Substitutions in a minibinder for a Chlorella PsbP domain protein

The starting design is a 64-residue minibinder with four helices, set against a largely hydrophobic helical stretch near the N-terminus of a PsbP C-terminal domain-containing protein from Chlorella. Every structure and every effect on binding described here is computed, not measured.

Target sequence: MADGIDGRTILNSVLGAYGLPQLKAAAGYRLFDDPEEPYSFEYPRSWVRRNNSLRSGFVISDFNTADQLKIEVFPQPPPELPLAQAVVAKLVNPAAEVGGDSRLELPPVSRIKTEVRVIDGKEYTIVAFPSETITRSGYQVRRKNLAVAASRRGSVYCLGCSARSDQYNADKEAIFEHIVTSFRLG

Starting binder sequence: DSPYGLSPEEEKAMKENMRKLLNDPELMAADFEAKGLGKELEILMKRPRAMNEFLRTMRDYVNQ

The predicted pose of the binder on its target:
Amino acid sequence: MADGIDGRTILNSVLGAYGLPQLKAAAGYRLFDDPEEPYSFEYPRSWVRRNNSLRSGFVISDFNTADQLKIEVFPQPPPELPLAQAVVAKLVNPAAEVGGDSRLELPPVSRIKTEVRVIDGKEYTIVAFPSETITRSGYQVRRKNLAVAASRRGSVYCLGCSARSDQYNADKEAIFEHIVTSFRLG
Amino acid sequence: DSPYGLSPEEEKAMKENMRKLLNDPELMAADFEAKGLGKELEILMKRPRAMNEFLRTMRDYVNQ
Repeated sequence: MADGIDGRTILNSVLGAYGLPQLKAAAGYRLFDDPEEPYSFEYPRSWVRRNNSLRSGFVISDFNTADQLKIEVFPQPPPELPLAQAVVAKLVNPAAEVGGDSRLELPPVSRIKTEVRVIDGKEYTIVAFPSETITRSGYQVRRKNLAVAASRRGSVYCLGCSARSDQYNADKEAIFEHIVTSFRLG
Repeated sequence: DSPYGLSPEEEKAMKENMRKLLNDPELMAADFEAKGLGKELEILMKRPRAMNEFLRTMRDYVNQ
């Protein structure tokens, strides 16, 4: 019986142990293949992993535009909280505890678009949503987000891509779609 | 360049060992166990496409 580990992650772990070339990412992309993580995905080779402070996730971003992806992990939400809403809440404010301070700036539920896909027998939830931050000077910065989430052993793993809304275009949408559709959870 | 920065002699020896593994499934299974990859082998054996990709990648490397 399979134990839910993504075959891509296992394949790359075994390839690494034998000193063999890892599965190649698509042209212009790099494969994330940390053997200590249950997931893998592709991201643009020009993006850089940023040095992060304490927390459960990490960030990879485009230095020039601040387009970025984030990985977050959290316990499976209770059944009455839709998965997409929990994913949005975690990606918008990863430090905030779910159900805490009501000052979280979440998009209205009507602005959250959800699609479920099954890949290699595992269910992935794709989520598109807007987000907003307010700078210290009071200016509103709007972002567009595309995320993917899946469950493993009582936790939700999600990867969310975001870019400034005023810079978002078809090319960035295609990049974000590539990233989220390449995501595999083992 | 070599994936591990090996000398030509070391790379040749590694490729010869890989040829032995590719030709002997029991030897490959033993090698997985020796590397602590027993669980990974169990998973790969239940995922023929991933297993075939591993074998193909090893074969391609050996033949380059």

The binder's second helix meets target Y18 through D31, F32 and K35, with D31 supplying a hydrogen bond. Its third helix lays E40, I43 and L44 around target I10 and V14, and R47, in the following loop, hydrogen-bonds to the backbone of target I5. Along its fourth helix, E53, F54, T57, M58 and Y61 cover the target from L11 to L20.

Each variant is made from the current lead, the best design so far, and compared with it. All substitutions are in the binder.

Is A50→H + E53→H a predicted upgrade? Result: yes, an upgrade. Both sit in the fourth helix. Where A50 only grazed the target, H50 lies against G7, R8 and L11 and hydrogen-bonds to D33 and the G7 backbone. H53 keeps the contact with target L11 and adds L23, while binder R47 loses its hydrogen bond. Histidine offers both a flat ring and polar nitrogens, which may suit this border between greasy and charged surface. The pair shares the credit, and the variant becomes the current lead.

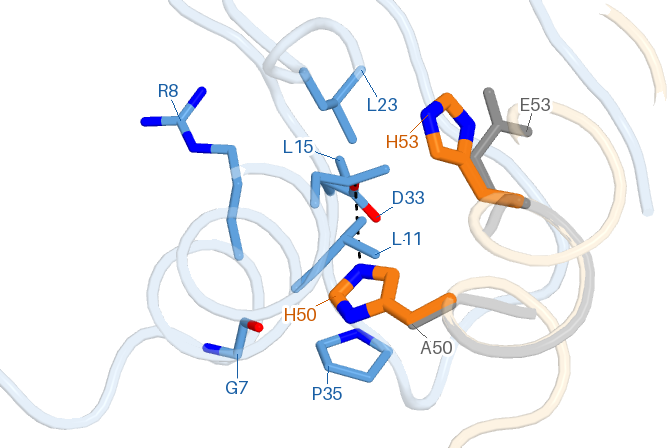
A50→H + E53→H near target G7, R8, L11, L23 and D33, with old side chains in gray, new ones in orange and target residues in blue. Each close-up shows one of several predicted models, with close polar atoms joined by dashes; the text counts only contacts that most of the models share.

Is the R47→F + T57→Y variant a stronger or weaker binder than the current lead? Result: much weaker, by prediction. In the lead, R47 skims target G7 and P35, and T57 rests on target L15 and L20. The variant cannot be placed reliably, so its contacts are unknown. Crowding by tyrosine and loss of the arginine are both possible causes.

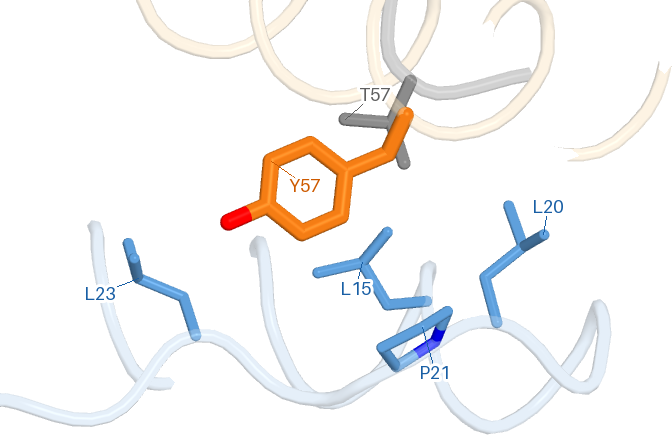
T57→Y beside target L15, L20, P21 and L23.

Does E40→Y + F54→P compromise binding? Result: yes, it is predicted to compromise it severely. E40 had lain along target I10 and V14, and F54 against V14, Y18 and L20. No dependable arrangement emerges for the variant. Proline lacks the backbone NH that a helix needs, making it the natural suspect, although the tyrosine may contribute.

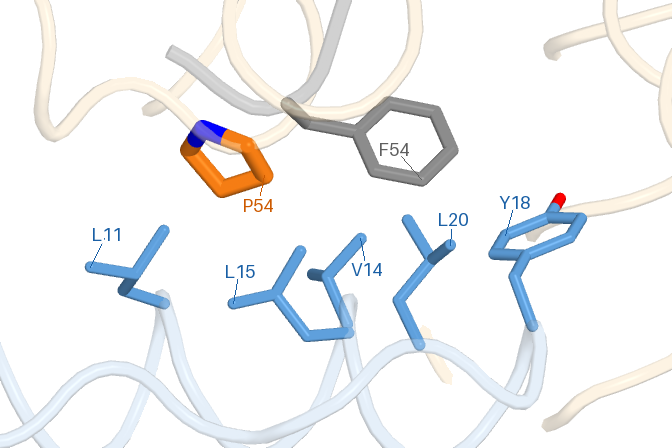
F54→P among target L11, V14, L15, Y18 and L20.

Is binding impaired by Y4→E + M58→F? Result: no, predicted binding is preserved. Y4, in the binder's opening loop, touched target G19 and hydrogen-bonded to its backbone, whereas glutamate finds no lasting partner. F58 covers target Y18 and L20 just as methionine did. Either both changes matter little or they offset each other, and the lead stays.

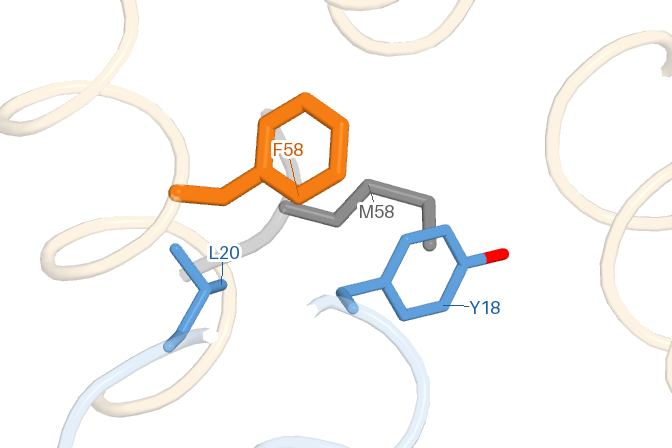
M58→F next to target Y18 and L20.

Does I43→Y + L44→W strengthen or weaken the complex? Result: it does neither in the prediction. These third-helix residues keep their old partners, target I10 for position 43 and I10 and V14 for position 44. The tyrosine also reaches target G7 and the tryptophan L11. There seems to be room for large rings here, but the extra contact earns nothing, and neither is kept.

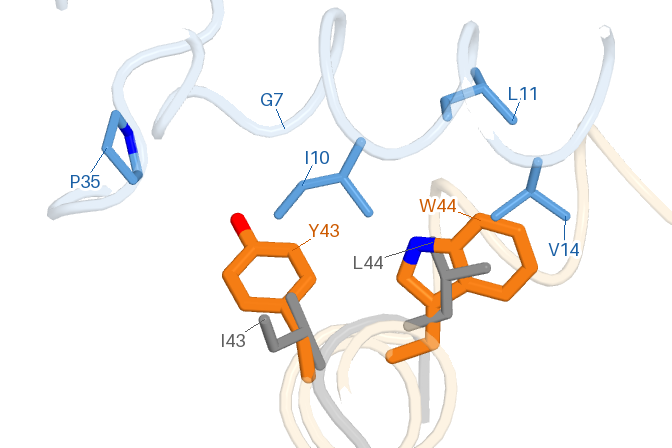
I43→Y + L44→W around target G7, I10, L11 and V14.

Can you tell whether H50→A + T57→I improves or worsens binding? Result: it worsens predicted binding. Alanine cannot make the hydrogen bonds that H50 formed with target G7 and D33. Isoleucine looks like a reasonable match for target L15 and L20, the neighbors of T57, but the variant's placement is too uncertain to show what either residue does.

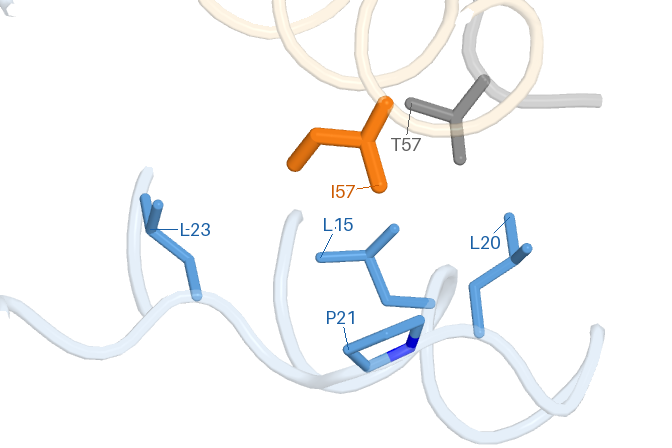
T57→I with target L15, L20, P21 and L23.

Is E40→M + H53→F an upgrade? Result: no, more of a predicted sidegrade. M40 retains target I10 and V14 and picks up S13, while F53 retains L11 and L23 and picks up L15. A phenyl ring can apparently stand in for histidine here, but making both positions greasier brings no net gain. The lead is unchanged.

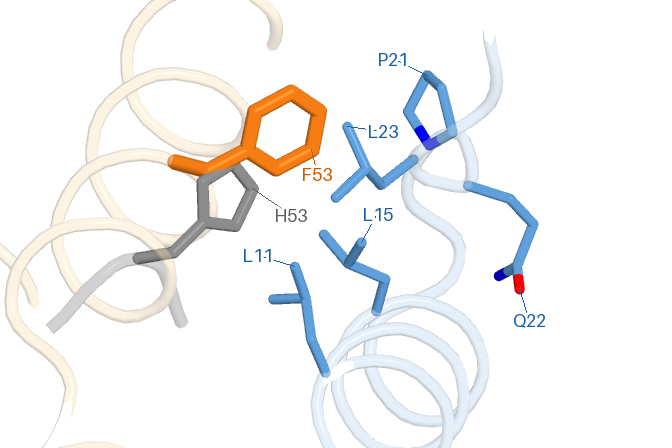
H53→F near target L11, L15 and L23.

Is the R47→N + H50→A variant stronger or weaker than the current lead? Result: it is modelled as weaker. N47 gives up the arginine's light touch on target G7 and P35. A50 merely brushes target L11, and the histidine's links to G7, R8 and D33 are gone. Both variants that remove H50 fall behind, which suggests it matters, though each carries another substitution.

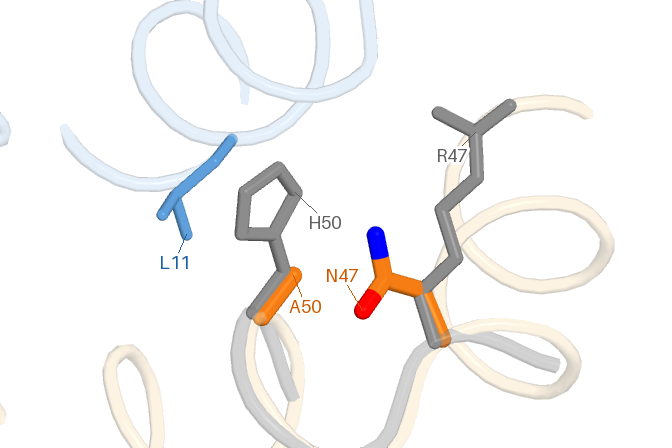
R47→N + H50→A, shown with target L11.

Does L21→R + D31→E compromise binding? Result: no, it is expected to match the lead. L21, in the first helix, only grazed target Y18, and arginine makes no consistent contact. E31 preserves both the hydrogen bond and the close fit that aspartate had with Y18, so either acid seems able to do that job. The pair is not carried forward.

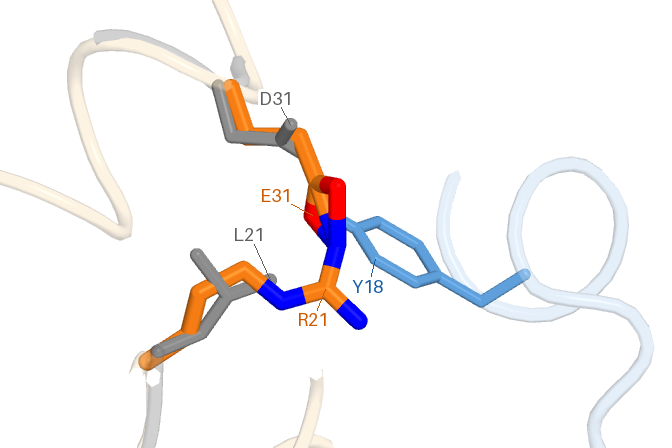
L21→R + D31→E around target Y18.

Is binding impaired by H53→M + F54→L? Result: not at all; predicted binding is enhanced. M53 holds on to target L11 but loses L23. Position 54 trades the phenylalanine's contacts with target Y18 and L20 for L11 and L15, keeping V14. Binder M18 and L21 now meet target L20 and Y18, respectively. The smaller leucine may nest better among the target's aliphatic side chains, though this variant alone cannot separate the substitutions. It becomes the current lead.

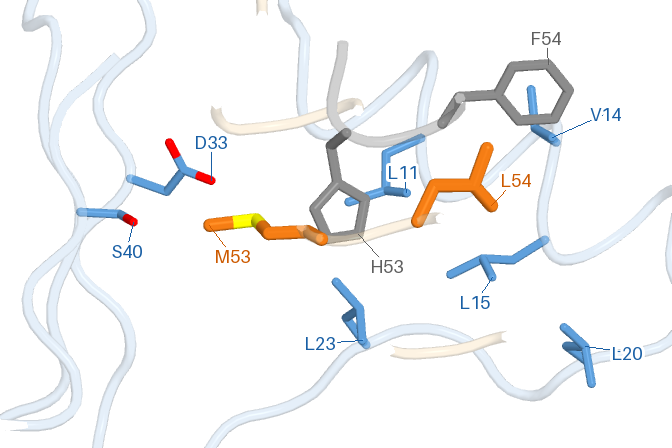
H53→M + F54→L against target L11, V14, L15, L20 and L23.

Does M14→R + P48→L strengthen or weaken the complex? Result: it greatly weakens the modelled complex. M14, in the first helix, only skirted target Y18, and P48, at the start of the fourth, only skirted target G186. The variant has no trustworthy docked position. Such faint contacts do not explain the loss, and a disturbance to the binder's own shape is one possibility.

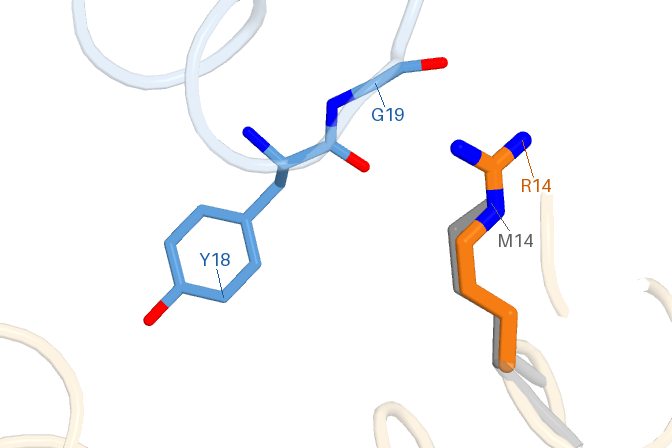
M14→R near target Y18 and G19, with the variant laid onto the earlier design's pose.

Can you tell whether R47→S improves or worsens binding? Result: it worsens it sharply in the prediction. In this lead, R47 forms a salt bridge with target D3, lies against I5 and hydrogen-bonds to the I5 backbone. Serine, short and uncharged, keeps none of this. Binder I43 also loses target I5, and binder N52 loses target D120. With no second substitution involved, the arginine's value is clear, plausibly a matter of reach and charge.

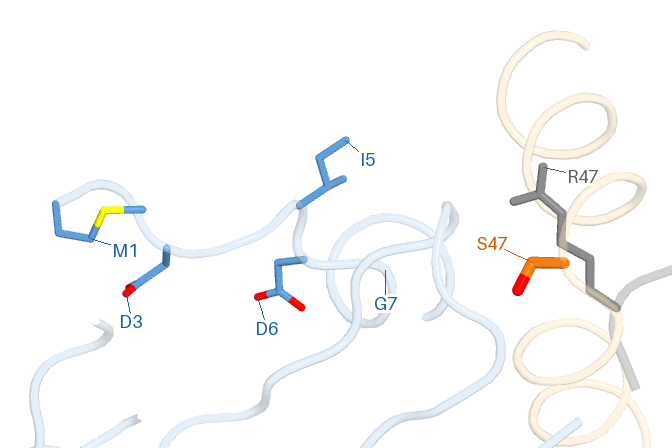
R47→S facing target D3, I5, D6 and G7.

Is I43→L + R49→E an upgrade? Result: no, a large predicted downgrade. I43 had touched target I5 and I10. R49, early in the fourth helix, had formed a salt bridge with target D33, hydrogen-bonded to the backbones of E37 and P38, and lain against Y39, S40 and the target's C-terminal residues. The variant's position is unresolved. Putting an acid near D33 is a likelier cause than exchanging isoleucine for leucine, but that is an inference.

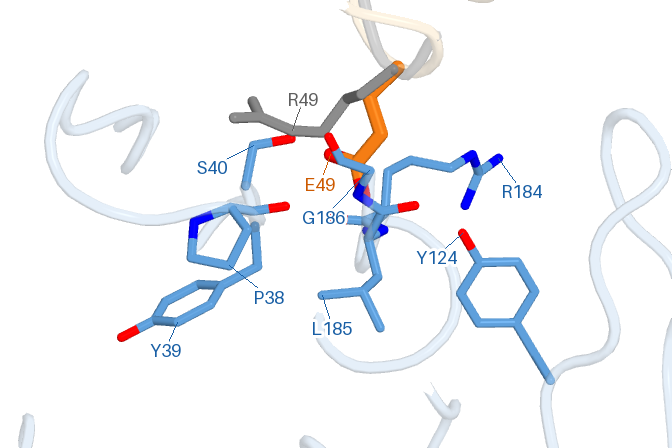
R49→E near target P38, Y39, S40 and R184, with the variant laid onto the earlier design's pose.

Is the L44→Y + Y61→F variant stronger or weaker than the current lead? Result: weaker, as computed. Y44 extends from target I10 to L11 and V14 and hydrogen-bonds to the L11 backbone, while F61 stays on target L20. Elsewhere, binder I43 and R47 let go of target I5, and binder L37 leaves target A17. These shifts may outweigh the gains, but bulk alone is a poor explanation, since a variant with tryptophan at 44 held level.

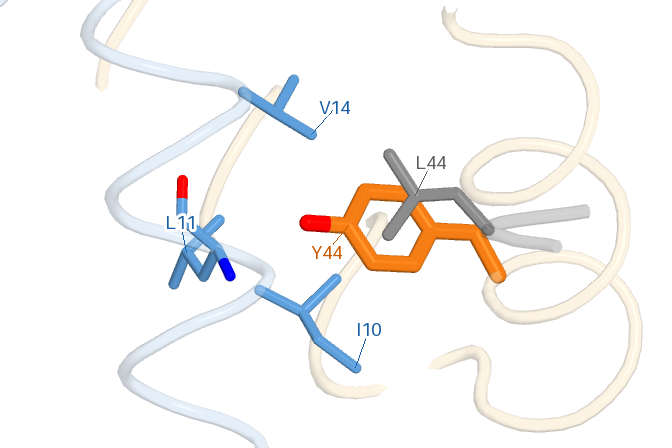
L44→Y alongside target I10, L11 and V14.

Does M53→H compromise binding? Result: no, it is a large predicted improvement. Methionine touched only target L11, whereas histidine spans L11 and L23. Binder L44 also gains target L11 and V14, and binder R49 hydrogen-bonds to the backbone of target G186. A ring seems to bridge the two leucines well, as phenylalanine also did. This variant becomes the current lead. It differs from the earlier double-histidine lead only by F54→L, so the leucine deserves credit for the gain between them.

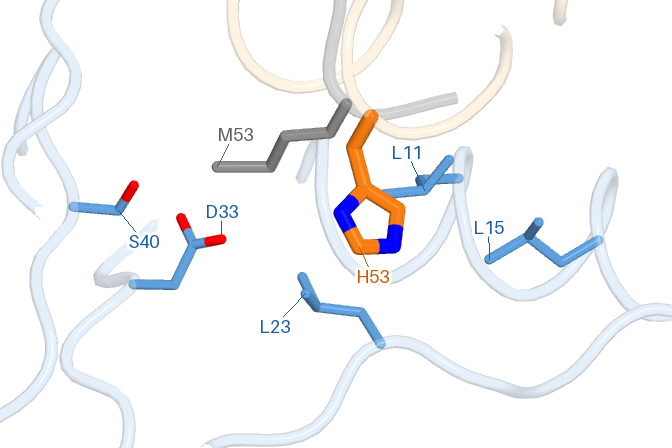
M53→H beside target L11, L15 and L23.

Is binding impaired by R49→N + Y61→F? Result: yes, predicted binding is heavily impaired. N49 still touches target P38 and Y39 and hydrogen-bonds to the Y39 backbone. However, it loses the salt bridge to D33 and the backbone bonds to E37, P38 and G186. F61 remains on target L20. The arginine's lost network is the more obvious cause, though Y61→F appears in both this setback and an earlier one and cannot be cleared.

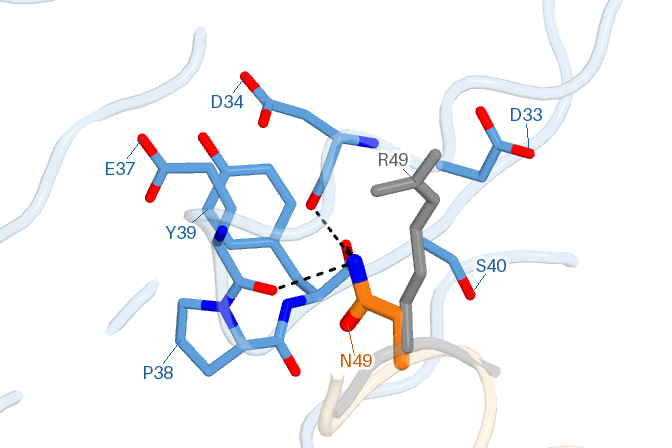
R49→N with target D33, E37, P38, Y39 and S40.

Does N52→E strengthen or weaken the complex? Result: it is predicted to weaken it greatly. N52, in the fourth helix, sits against target D120, while glutamate hardly reaches it. Binder P48 and R49 also lose their hold on target G186. Repulsion from D120, and perhaps from the target's terminal carboxylate, would account for this. The lead stays.

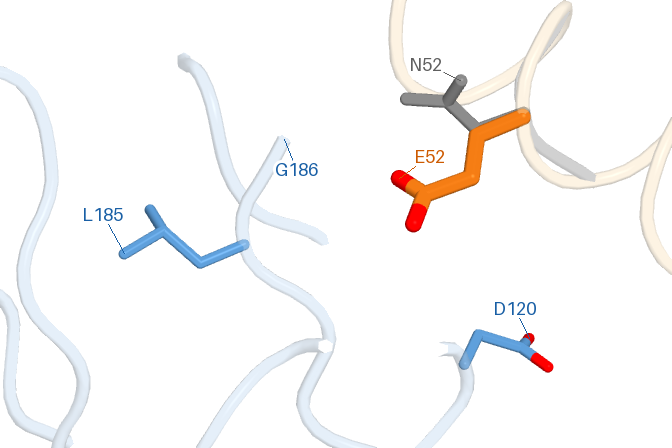
N52→E near target D120, L185 and G186.

The best design overall is the one produced by M53→H, which differs from the start by A50→H + E53→H + F54→L. It is predicted to bind far better than the starting design, with a confidently modelled interface.

Final binder sequence: DSPYGLSPEEEKAMKENMRKLLNDPELMAADFEAKGLGKELEILMKRPRHMNHLLRTMRDYVNQ

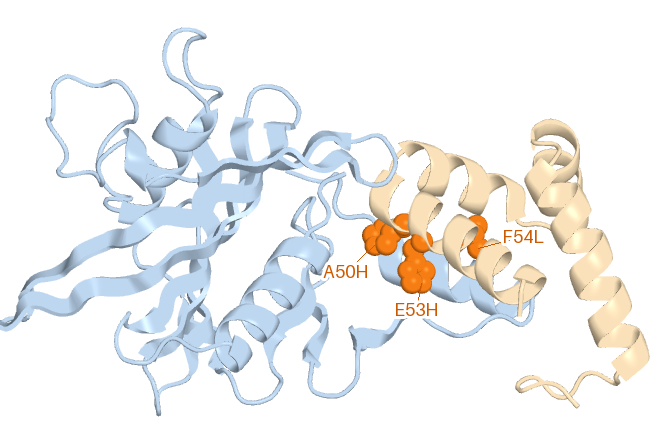
The final complex, with the target in pale blue, the binder in pale orange and the side chains that differ from the start as orange spheres.

For this target, the predictions favor a close hydrophobic fit along the helical stretch, with polar anchors beside it. On the binder's fourth helix, position 54 does better with leucine than phenylalanine against target V14 and L15. Position 53 favors a ring spanning target L11 and L23, with histidine well ahead of methionine. Around target Y18, binder F32 and K35 provide cover and an acid at 31 provides a hydrogen bond.

At the polar edge, the predictions favor H50 and R49 facing target D33, and neutral N52 next to target D120, which also pairs with binder R56. The support for H50 and R49 comes from paired substitutions, while that for N52 is direct. R47 is also worth keeping, although its contacts vary between models and it has no firm partner in the final one.

The changes to avoid are acids at 49 or 52, a short side chain in place of R47, and probably proline at 54. Larger or greasier residues at 40, 43, 44 and 58 bring no predicted gain in the combinations tried, even where they touch more of the target.